# Binding a VOC domain-containing protein

This site on a VOC domain-containing protein mixes nonpolar and aromatic side chains with lysines, glutamates and an arginine. A binder has to cover the greasy surface while leaving each nearby charge either in water or beside a suitable partner. The binder here is a 64-residue minibinder that presents two helices and their adjoining loops.

Target sequence: MQSIFHFAFNVTDLDRARQFYGNVLGCQEGRSTDTWVDFNFVGHQISLHLGQPFVTAATGHVGDKLVPMPHFGLILALADWKAMAERLINAGTQFVLVPQVRFEGQPGEQWTMFFLDPFGNPIEIKGFRDLEAVYAT

Starting binder: RKKYELTDAEDKEFERLFRKLRKKFSDLGDTDPRWQRAYNKMFLKLLEGKLNEKTYRDIVKEFR

A model of the two together, with the target as the first chain:
């Protein structure tokens, strides 16, 4: 069975969404109407609808830091993660967690960054030297 | 693609300079825009293969 992950959420302005997801993140735009736009989110589908962004609470734990819940994102190969980090930094992105490494030198070593889209939607993008290590301990 | 491949020496230098930066701006929280600007500039220098003591000092001088 083959599948593609699909996630829909609200944004308050479709043209601002296109600037962020299309230009900053480099996602290919899909179909759209006056009230929604789809993007190819690095092989997955996101559907962005006009509306109030979902409610979050700072209850997630990443080490000793609290992050917004819920959140969504990607797990990338490390080179792609670093390229994305460069794009986000150059765009002046607001971070919850700046681009950084966790568990360095351990089997679960991962790079992470946690940021907000222009509407406050929380996104975490992780990077691994070896994607087989995603579940390593 | 050499731009994003970091050597062990580059990783060690980044950790050393990160600790110096964190101490320098110890009164700023992790979400403070001033801290993030300094940190992100240092991280970009790392990705370019240009992070060292001199570029660190240039970054810190800019935010005084």
């Amino acid at each position: 069975m083959q599948s593609i992950f699909h996630f829909a959420f609200n944004v308050t302005d479709l043209d601002r969404a296109r600037q962020f997801y299309g230009n900053v993140l480099g996602c290919q735009e899909g179909r759209s109407t006056d009230t929604w736009v789809d993007f190819n989110f690095v092989g997955h589908q996101i559907s962005l609808h006009l509306g109030q962004p979902f409610v979050t609470a700072a209850t997630g734990h990443v080490g000793d830091k609290l992050v917004p819940m819920p959140h969504f994102g990607l797990i990338l190969a490390l080179a792609d993660w670093k390229a994305m980090a460069e794009r986000l930094i150059n765009a002046g992105t607001q971070f919850v967690l700046v681009p950084q490494v966790r568990f360095e030198g351990q089997p679960g070593e991962q790079w992470t960054m946690f940021f907000l889209d222009p509407f406050g939607n929380p996104i975490e993008i992780k990077g691994f030297r070896d994607l087989e290590a995603v579940y390593a301990t | 693609r050499k731009k994003y491949e970091l050597t062990d020496a580059e990783d060690k230098e980044f950790e050393r300079l990160f600790r110096k930066l964190r101490k320098k701006f110890s009164d700023l929280g992790d979400t403070d825009p001033r801290w993030q600007r300094a940190y992100n500039k240092m991280f970009l220098k790392l990705l370019e293969g240009k992070l060292n003591e001199k570029t660190y000092r240039d970054i810190v001088k800019e935010f005084r």

All structures and outcomes below come from computation, and none has been checked by experiment. Each design is compared with the parent, meaning the best design so far. Residues numbered 65 and above belong to the target, and all lower numbers refer to the binder.

## The loops and the nonpolar face of helix 2

How does Y4->R/D30->Y compare with the parent in affinity for the target?

It is predicted to fall far short. In the parent, Y4 lies against target K82 and A83 and hydrogen-bonds to K82 and E86, while D30, in another loop, forms a salt bridge with K65. The substitutions remove the ring at position 4 and the charge at 30. Either loss could matter, but the variant has no reliable bound structure to inspect.

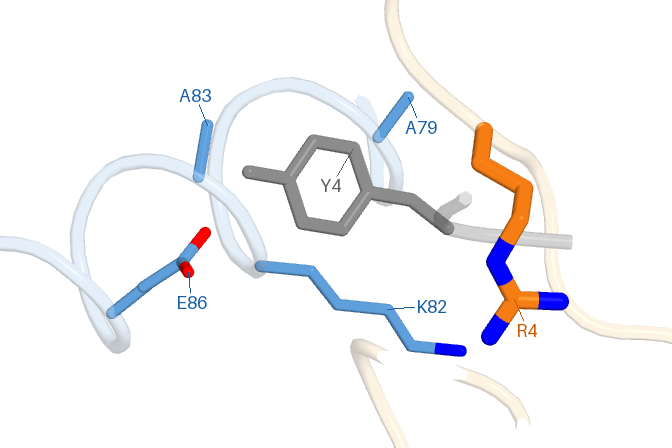
Y4->R, with the old side chain gray, the new one orange, and target A79, K82, A83 and E86 blue. Dashes in these pictures mark polar contacts in a single prediction; some don't hold up in repeat predictions, and the text doesn't count them.

What does L6->E/F43->V do to affinity?

It sharply reduces predicted affinity. Loop residue L6 touches target K82, and F43 on helix 2 rests against W81, P99 and W111. Valine probably cannot span that nonpolar patch, although the variant's placement is uncertain and the new glutamate may share the blame.

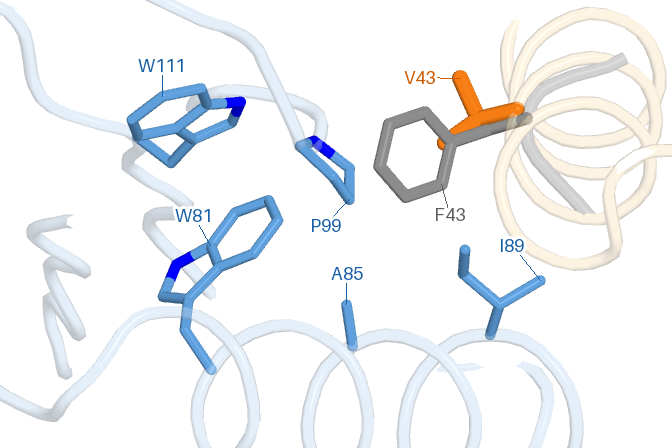
F43->V among target W81, A85, I89, P99 and W111.

Is binding stronger or weaker with L44->Y?

Much weaker, by prediction. L44 on helix 2 lies against target E86 and I89. With tyrosine there, no convincing complex emerges, which suggests that the longer, rigid ring and its hydroxyl fit poorly beside the target helix.

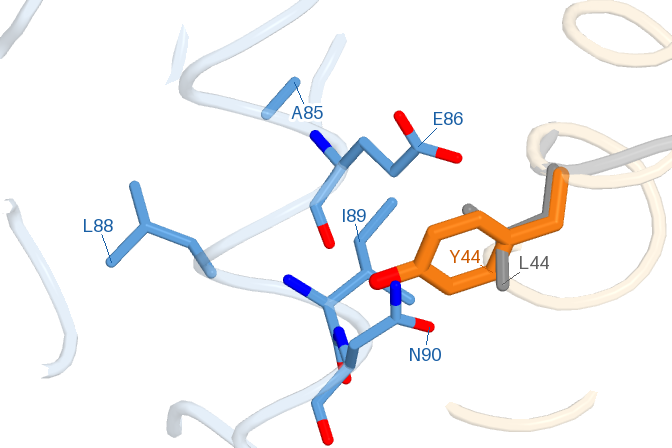
L44->Y, overlaid on the parent's pose, near target E86, I89 and N90.

Will L6->F/Y39->L let the binder engage the target more strongly?

Yes, far more strongly in the model, and this design becomes the parent. F6 keeps the contact with target K82. On helix 2, L39 still touches V98 but gives up tyrosine's packing and backbone hydrogen bond with P99. The binder shifts: L44 leaves E86, while on helix 1, D8 pairs with R129 and D11 pairs with K82 and meets W111. A smaller residue at 39 may permit this seating, but neither substitution is tested alone.

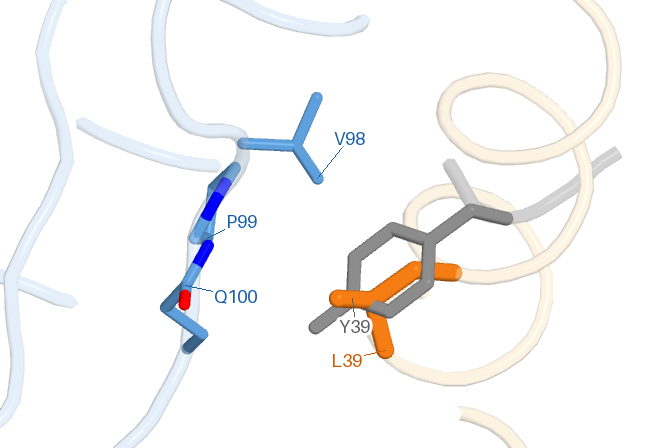
Y39->L beside target V98, P99 and Q100.

## The charges of helix 1 and the surrounding packing

Does binding get worse or better with E5->W/D11->W/N40->V?

The prediction is much worse. Loop residue E5 only grazes target A79, but D11 forms salt bridges with K82 and R129 and touches W111, and N40 on helix 2 meets I89 and V98. Losing the charge at 11 is a plausible cause, though no dependable pose is available to support it.

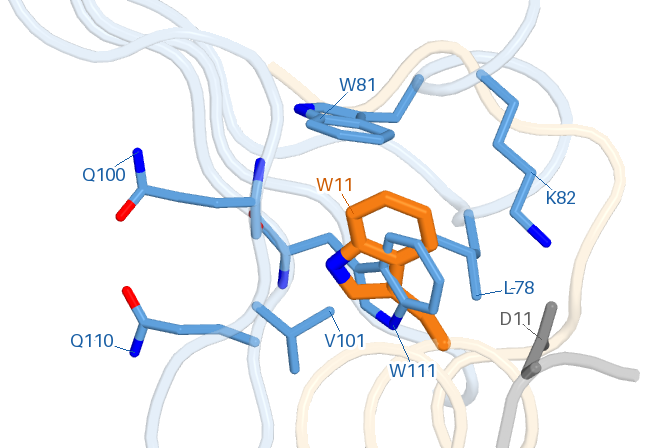
D11->W, overlaid on the parent's pose, near target W81, K82, V101 and W111.

Is E15->N/F18->N/L47->R worth making?

Probably not; binding is predicted to fall steeply. On helix 1, E15 contacts target V101 and E104 and F18 contacts Q100, while L47 on helix 2 lies against K82 and E86. The variant cannot be placed with confidence. Exchanging nonpolar side chains for polar ones at 18 and 47 may sacrifice useful packing.

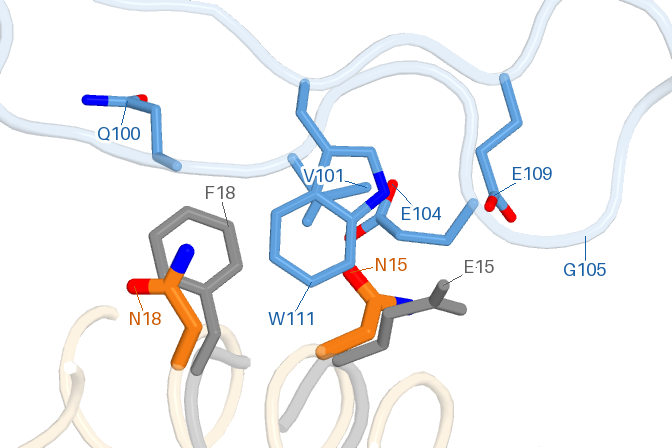
E15->N/F18->N, overlaid on the parent's pose, near target Q100, V101, E104 and E109.

How does the affinity of Y4->W/F43->W compare with the parent's?

It falls short in the prediction. W4 keeps target K82 and A83 but loses A79 and E86, including tyrosine's hydrogen bond. W43 retains most of phenylalanine's packing and adds a hydrogen bond to the P99 backbone. The binder moves, gaining an E15 salt bridge to K82 but losing those from K3 to E86 and D8 to R129. The larger rings seem to fit only at a cost elsewhere.

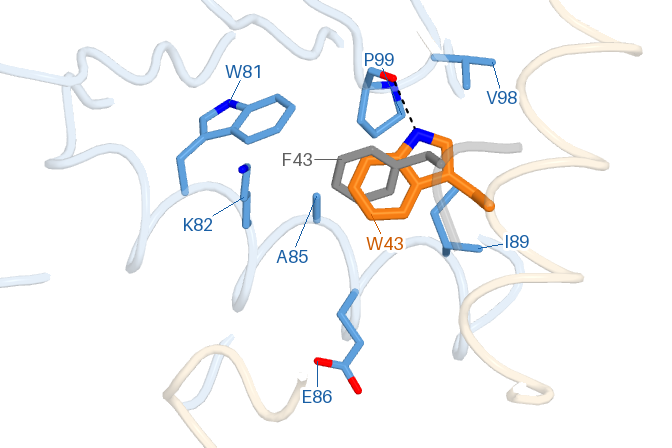
F43->W among target W81, K82, A85, I89 and P99.

What does E15->K do to affinity?

It greatly reduces computed affinity in this parent. E15 sits near the like charge of target E109, and lysine turns that into a salt bridge while still touching V101 and E104. However, K15 also lies near the positive R129, D11 and L46 lose contact with W111, and L47 leaves K82. These costs may outweigh the new pairing.

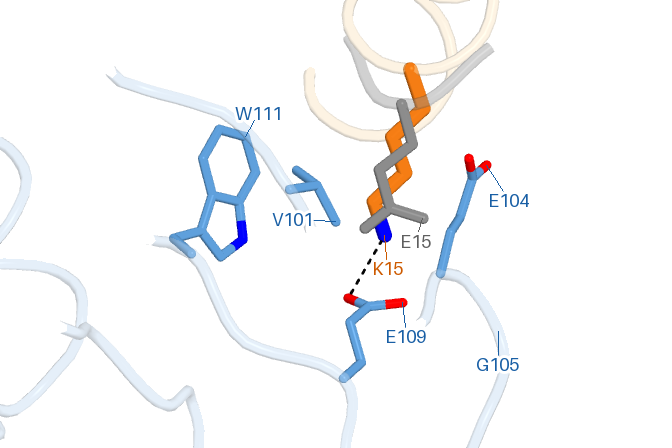
E15->K near target V101, E104, E109 and W111.

## The connecting loop and its flanking helices

Stronger or weaker: which describes binding with D30->S/L44->Y?

Far weaker, as modelled, with no trustworthy pose. D30 touches target K65 and L97, and serine cannot replace its salt bridge to K65. L44 contacts I89 in this parent. Since tyrosine at 44 also fares badly alone, the effect of the serine remains unknown.

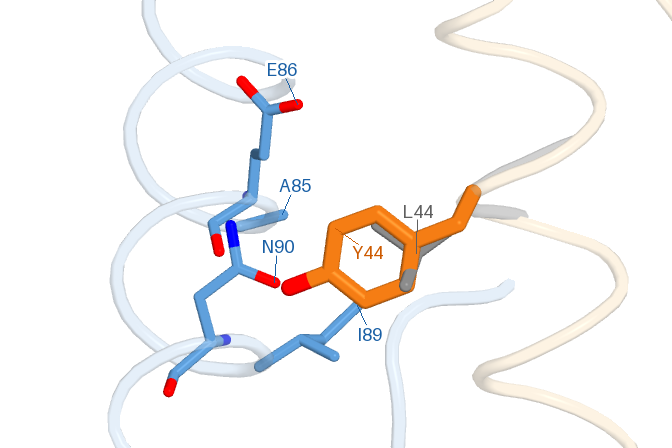
L44->Y, overlaid on the parent's pose, beside target A85, E86, I89 and N90.

Will F6->A/E15->R/N40->L make the binder hold more tightly?

No, a far looser hold is expected. Alanine removes the ring that lies against target K82, arginine reverses the charge beside V101 and E104, and leucine replaces an amide next to I89 and V98. The bound arrangement is too uncertain to separate their effects.

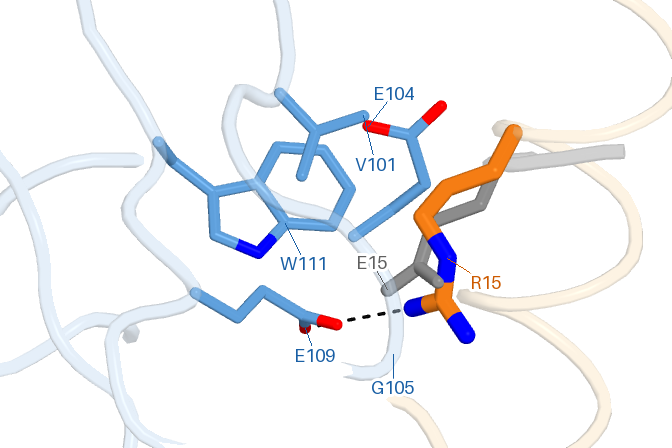
E15->R near target V101, E104, E109 and W111.

Is binding better or worse after D30->E/Q36->M/N40->V?

Much worse, according to the model, which finds no clear pose. Q36 on helix 2 rests on target F95 and V98 and hydrogen-bonds to the F95 backbone, a role methionine is ill suited to fill. Glutamate lengthens the acid facing K65, and valine, a poor helix former, replaces N40 beside I89 and V98. Any of these could contribute.

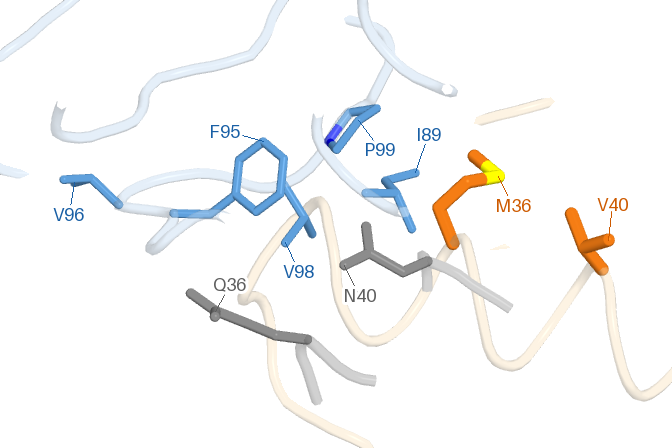
Q36->M/N40->V, overlaid on the parent's pose, near target I89, F95 and V98.

## Helix 1 beside the target's acidic loop

Is K12->T worth adopting?

Probably not, as a large loss of binding is predicted. Neither lysine nor threonine at this helix 1 position makes lasting contact with the target, so the contacts do not explain the result. Threonine's branched side chain may make the helix less stable.

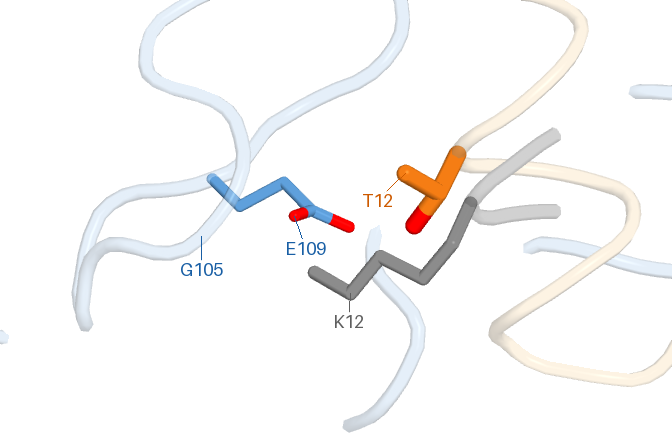
K12->T with target G105 and E109.

How does K12->R/E15->R/T31->W measure up to the parent?

Its predicted affinity is far lower, and its position on the target is unresolved. In the parent, K12 has no regular partner and loop residue T31 only brushes target F95 and V96. E15, against V101 and E104, is the most engaged, but the previous design shows that a position without contacts can matter too.

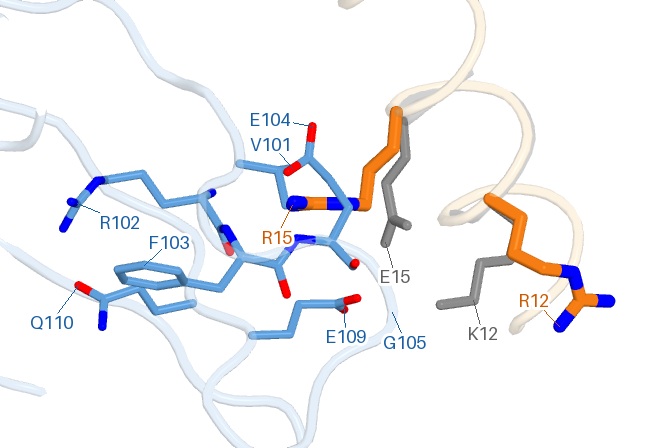
E15->R/K12->R, overlaid on the parent's pose, near target V101, E104 and E109.

What happens to affinity with K3->H/K12->Y/E15->K?

It drops steeply in the prediction. In the opening loop, H3 loses lysine's salt bridge to target E86, and Y12 finds no partner. K15 again pairs with E109, but D11 now sits near that same acid and loses its bridge to K82. D11 and L46 leave W111, as they do with E15->K alone, so that substitution may explain part of the loss.

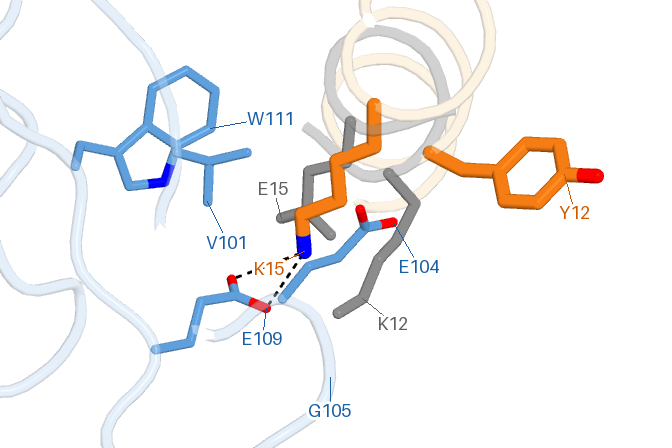
E15->K/K12->Y near target V101, E104, E109 and W111.

## Around target V98 and K82

Does D30->E/L39->Y make binding stronger or weaker?

Much weaker, by computation. E30 keeps the salt bridge to target K65 but loses aspartate's packing on K65 and L97. Y39 keeps V98 and regains its hydrogen bond to the P99 backbone, yet the binder shifts, breaking the bridges from D8 to R129 and D11 to K82 and bringing the negative D11 and E15 close to the charge of E104. This partly reverses the earlier shift and supports a preference for less bulk at 39, although E30 may contribute.

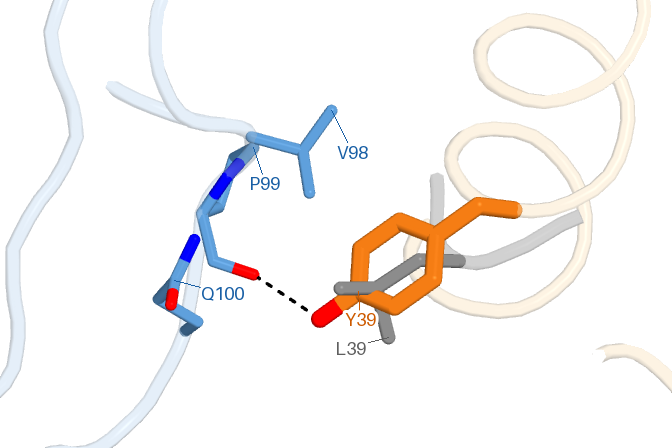
L39->Y beside target V98, P99 and Q100.

Will F6->T let the binder engage more strongly?

Yes, stronger binding is predicted, and this design becomes the parent. Where phenylalanine simply lies against target K82, threonine forms a hydrogen bond to it. A small hydroxyl-bearing residue in this loop appears to suit the charged lysine better than a ring does.

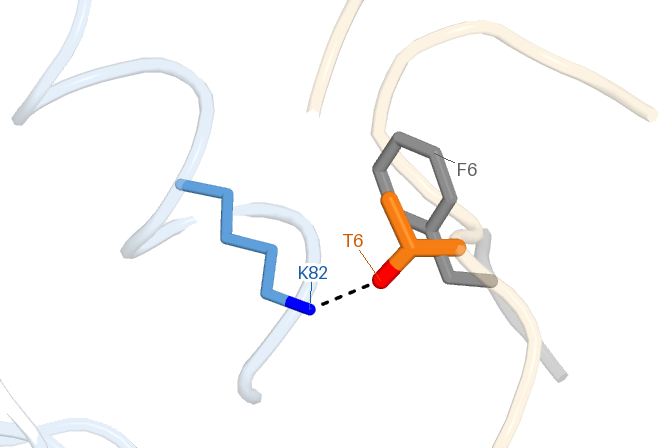
F6->T beside target K82.

Does binding improve or worsen with Y4->R/E5->K/F18->I?

It is expected to worsen greatly. R4 loses all of tyrosine's contacts with target A79, K82, A83 and E86, K5 still only skims A79, and I18 no longer reaches Q100. Elsewhere, D30 slips off L97, Q36 loses its packing with F95, and F43 leaves W111. The missing aromatic rings are the likeliest causes, though neither is isolated.

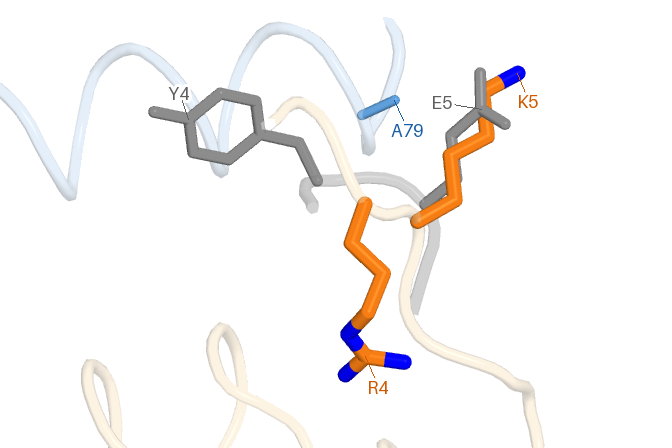
Y4->R/E5->K near target A79, with the parent overlaid on the new pose.

Is K2->N/E15->K/L39->A worth making?

Probably, yes. A gain in binding is predicted, and the substitutions are kept. Loop position 2 has no consistent target contact before or after. K15 touches target V101 and E104 and pairs with E109. A39 still meets V98, which now also contacts F18 and W35, although N40 leaves it. Alanine may make room for those rings and help the binder accommodate K15, which fares badly in earlier designs. That is an inference, since N2 and the inherited T6 also distinguish this setting.

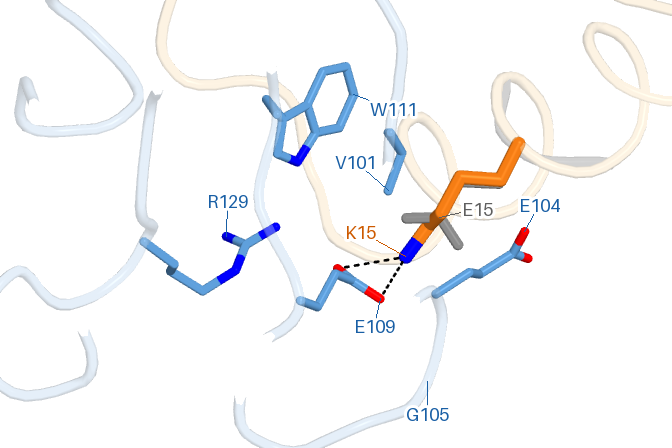
E15->K near target V101, E104, E109, W111 and R129.

## The interface as a whole

That last design is the best overall, with predicted binding far better than the start's. Its net substitutions are K2->N/L6->T/E15->K/Y39->A.

Final binder: RNKYETTDAEDKEFKRLFRKLRKKFSDLGDTDPRWQRAANKMFLKLLEGKLNEKTYRDIVKEFR

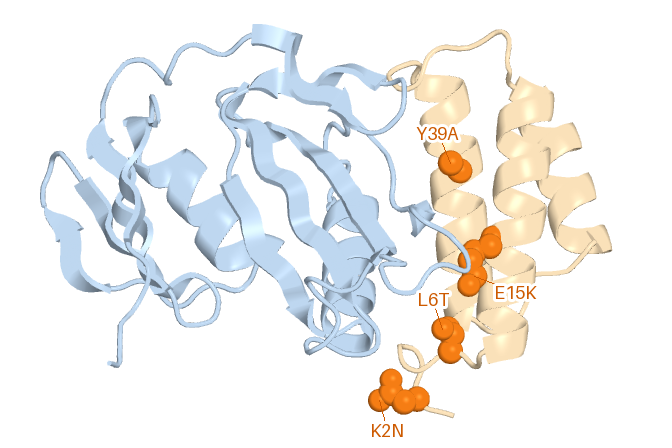
The final complex, with the target pale blue, the binder pale orange and side chains that differ from the start as orange spheres.

The predictions favor a closely fitted nonpolar center: F43 against target W81, I89, P99 and W111, leucines at 44, 46 and 47 beside it, and F14 on V101 and W111. They favor a small residue at 39, with the aromatic F18 and W35 sharing V98. Around this center, the preferred designs have Y4 along the target helix, T6 hydrogen-bonded to K82 and Q36 to the F95 backbone. Charges are matched, with K3 facing E86, D8 and D11 facing R129, D11 also facing K82, R19 facing E104 and D30 facing K65.

The predictions argue against tyrosine at 44 and threonine at 12. Less directly, because other substitutions come with them, they disfavor replacing Y4, resizing F43, removing the acid at 11 or restoring tyrosine at 39. Lysine at 15 is favored only in a design that also keeps D11 and L46 against W111, so a new salt bridge is best judged together with the packing around it.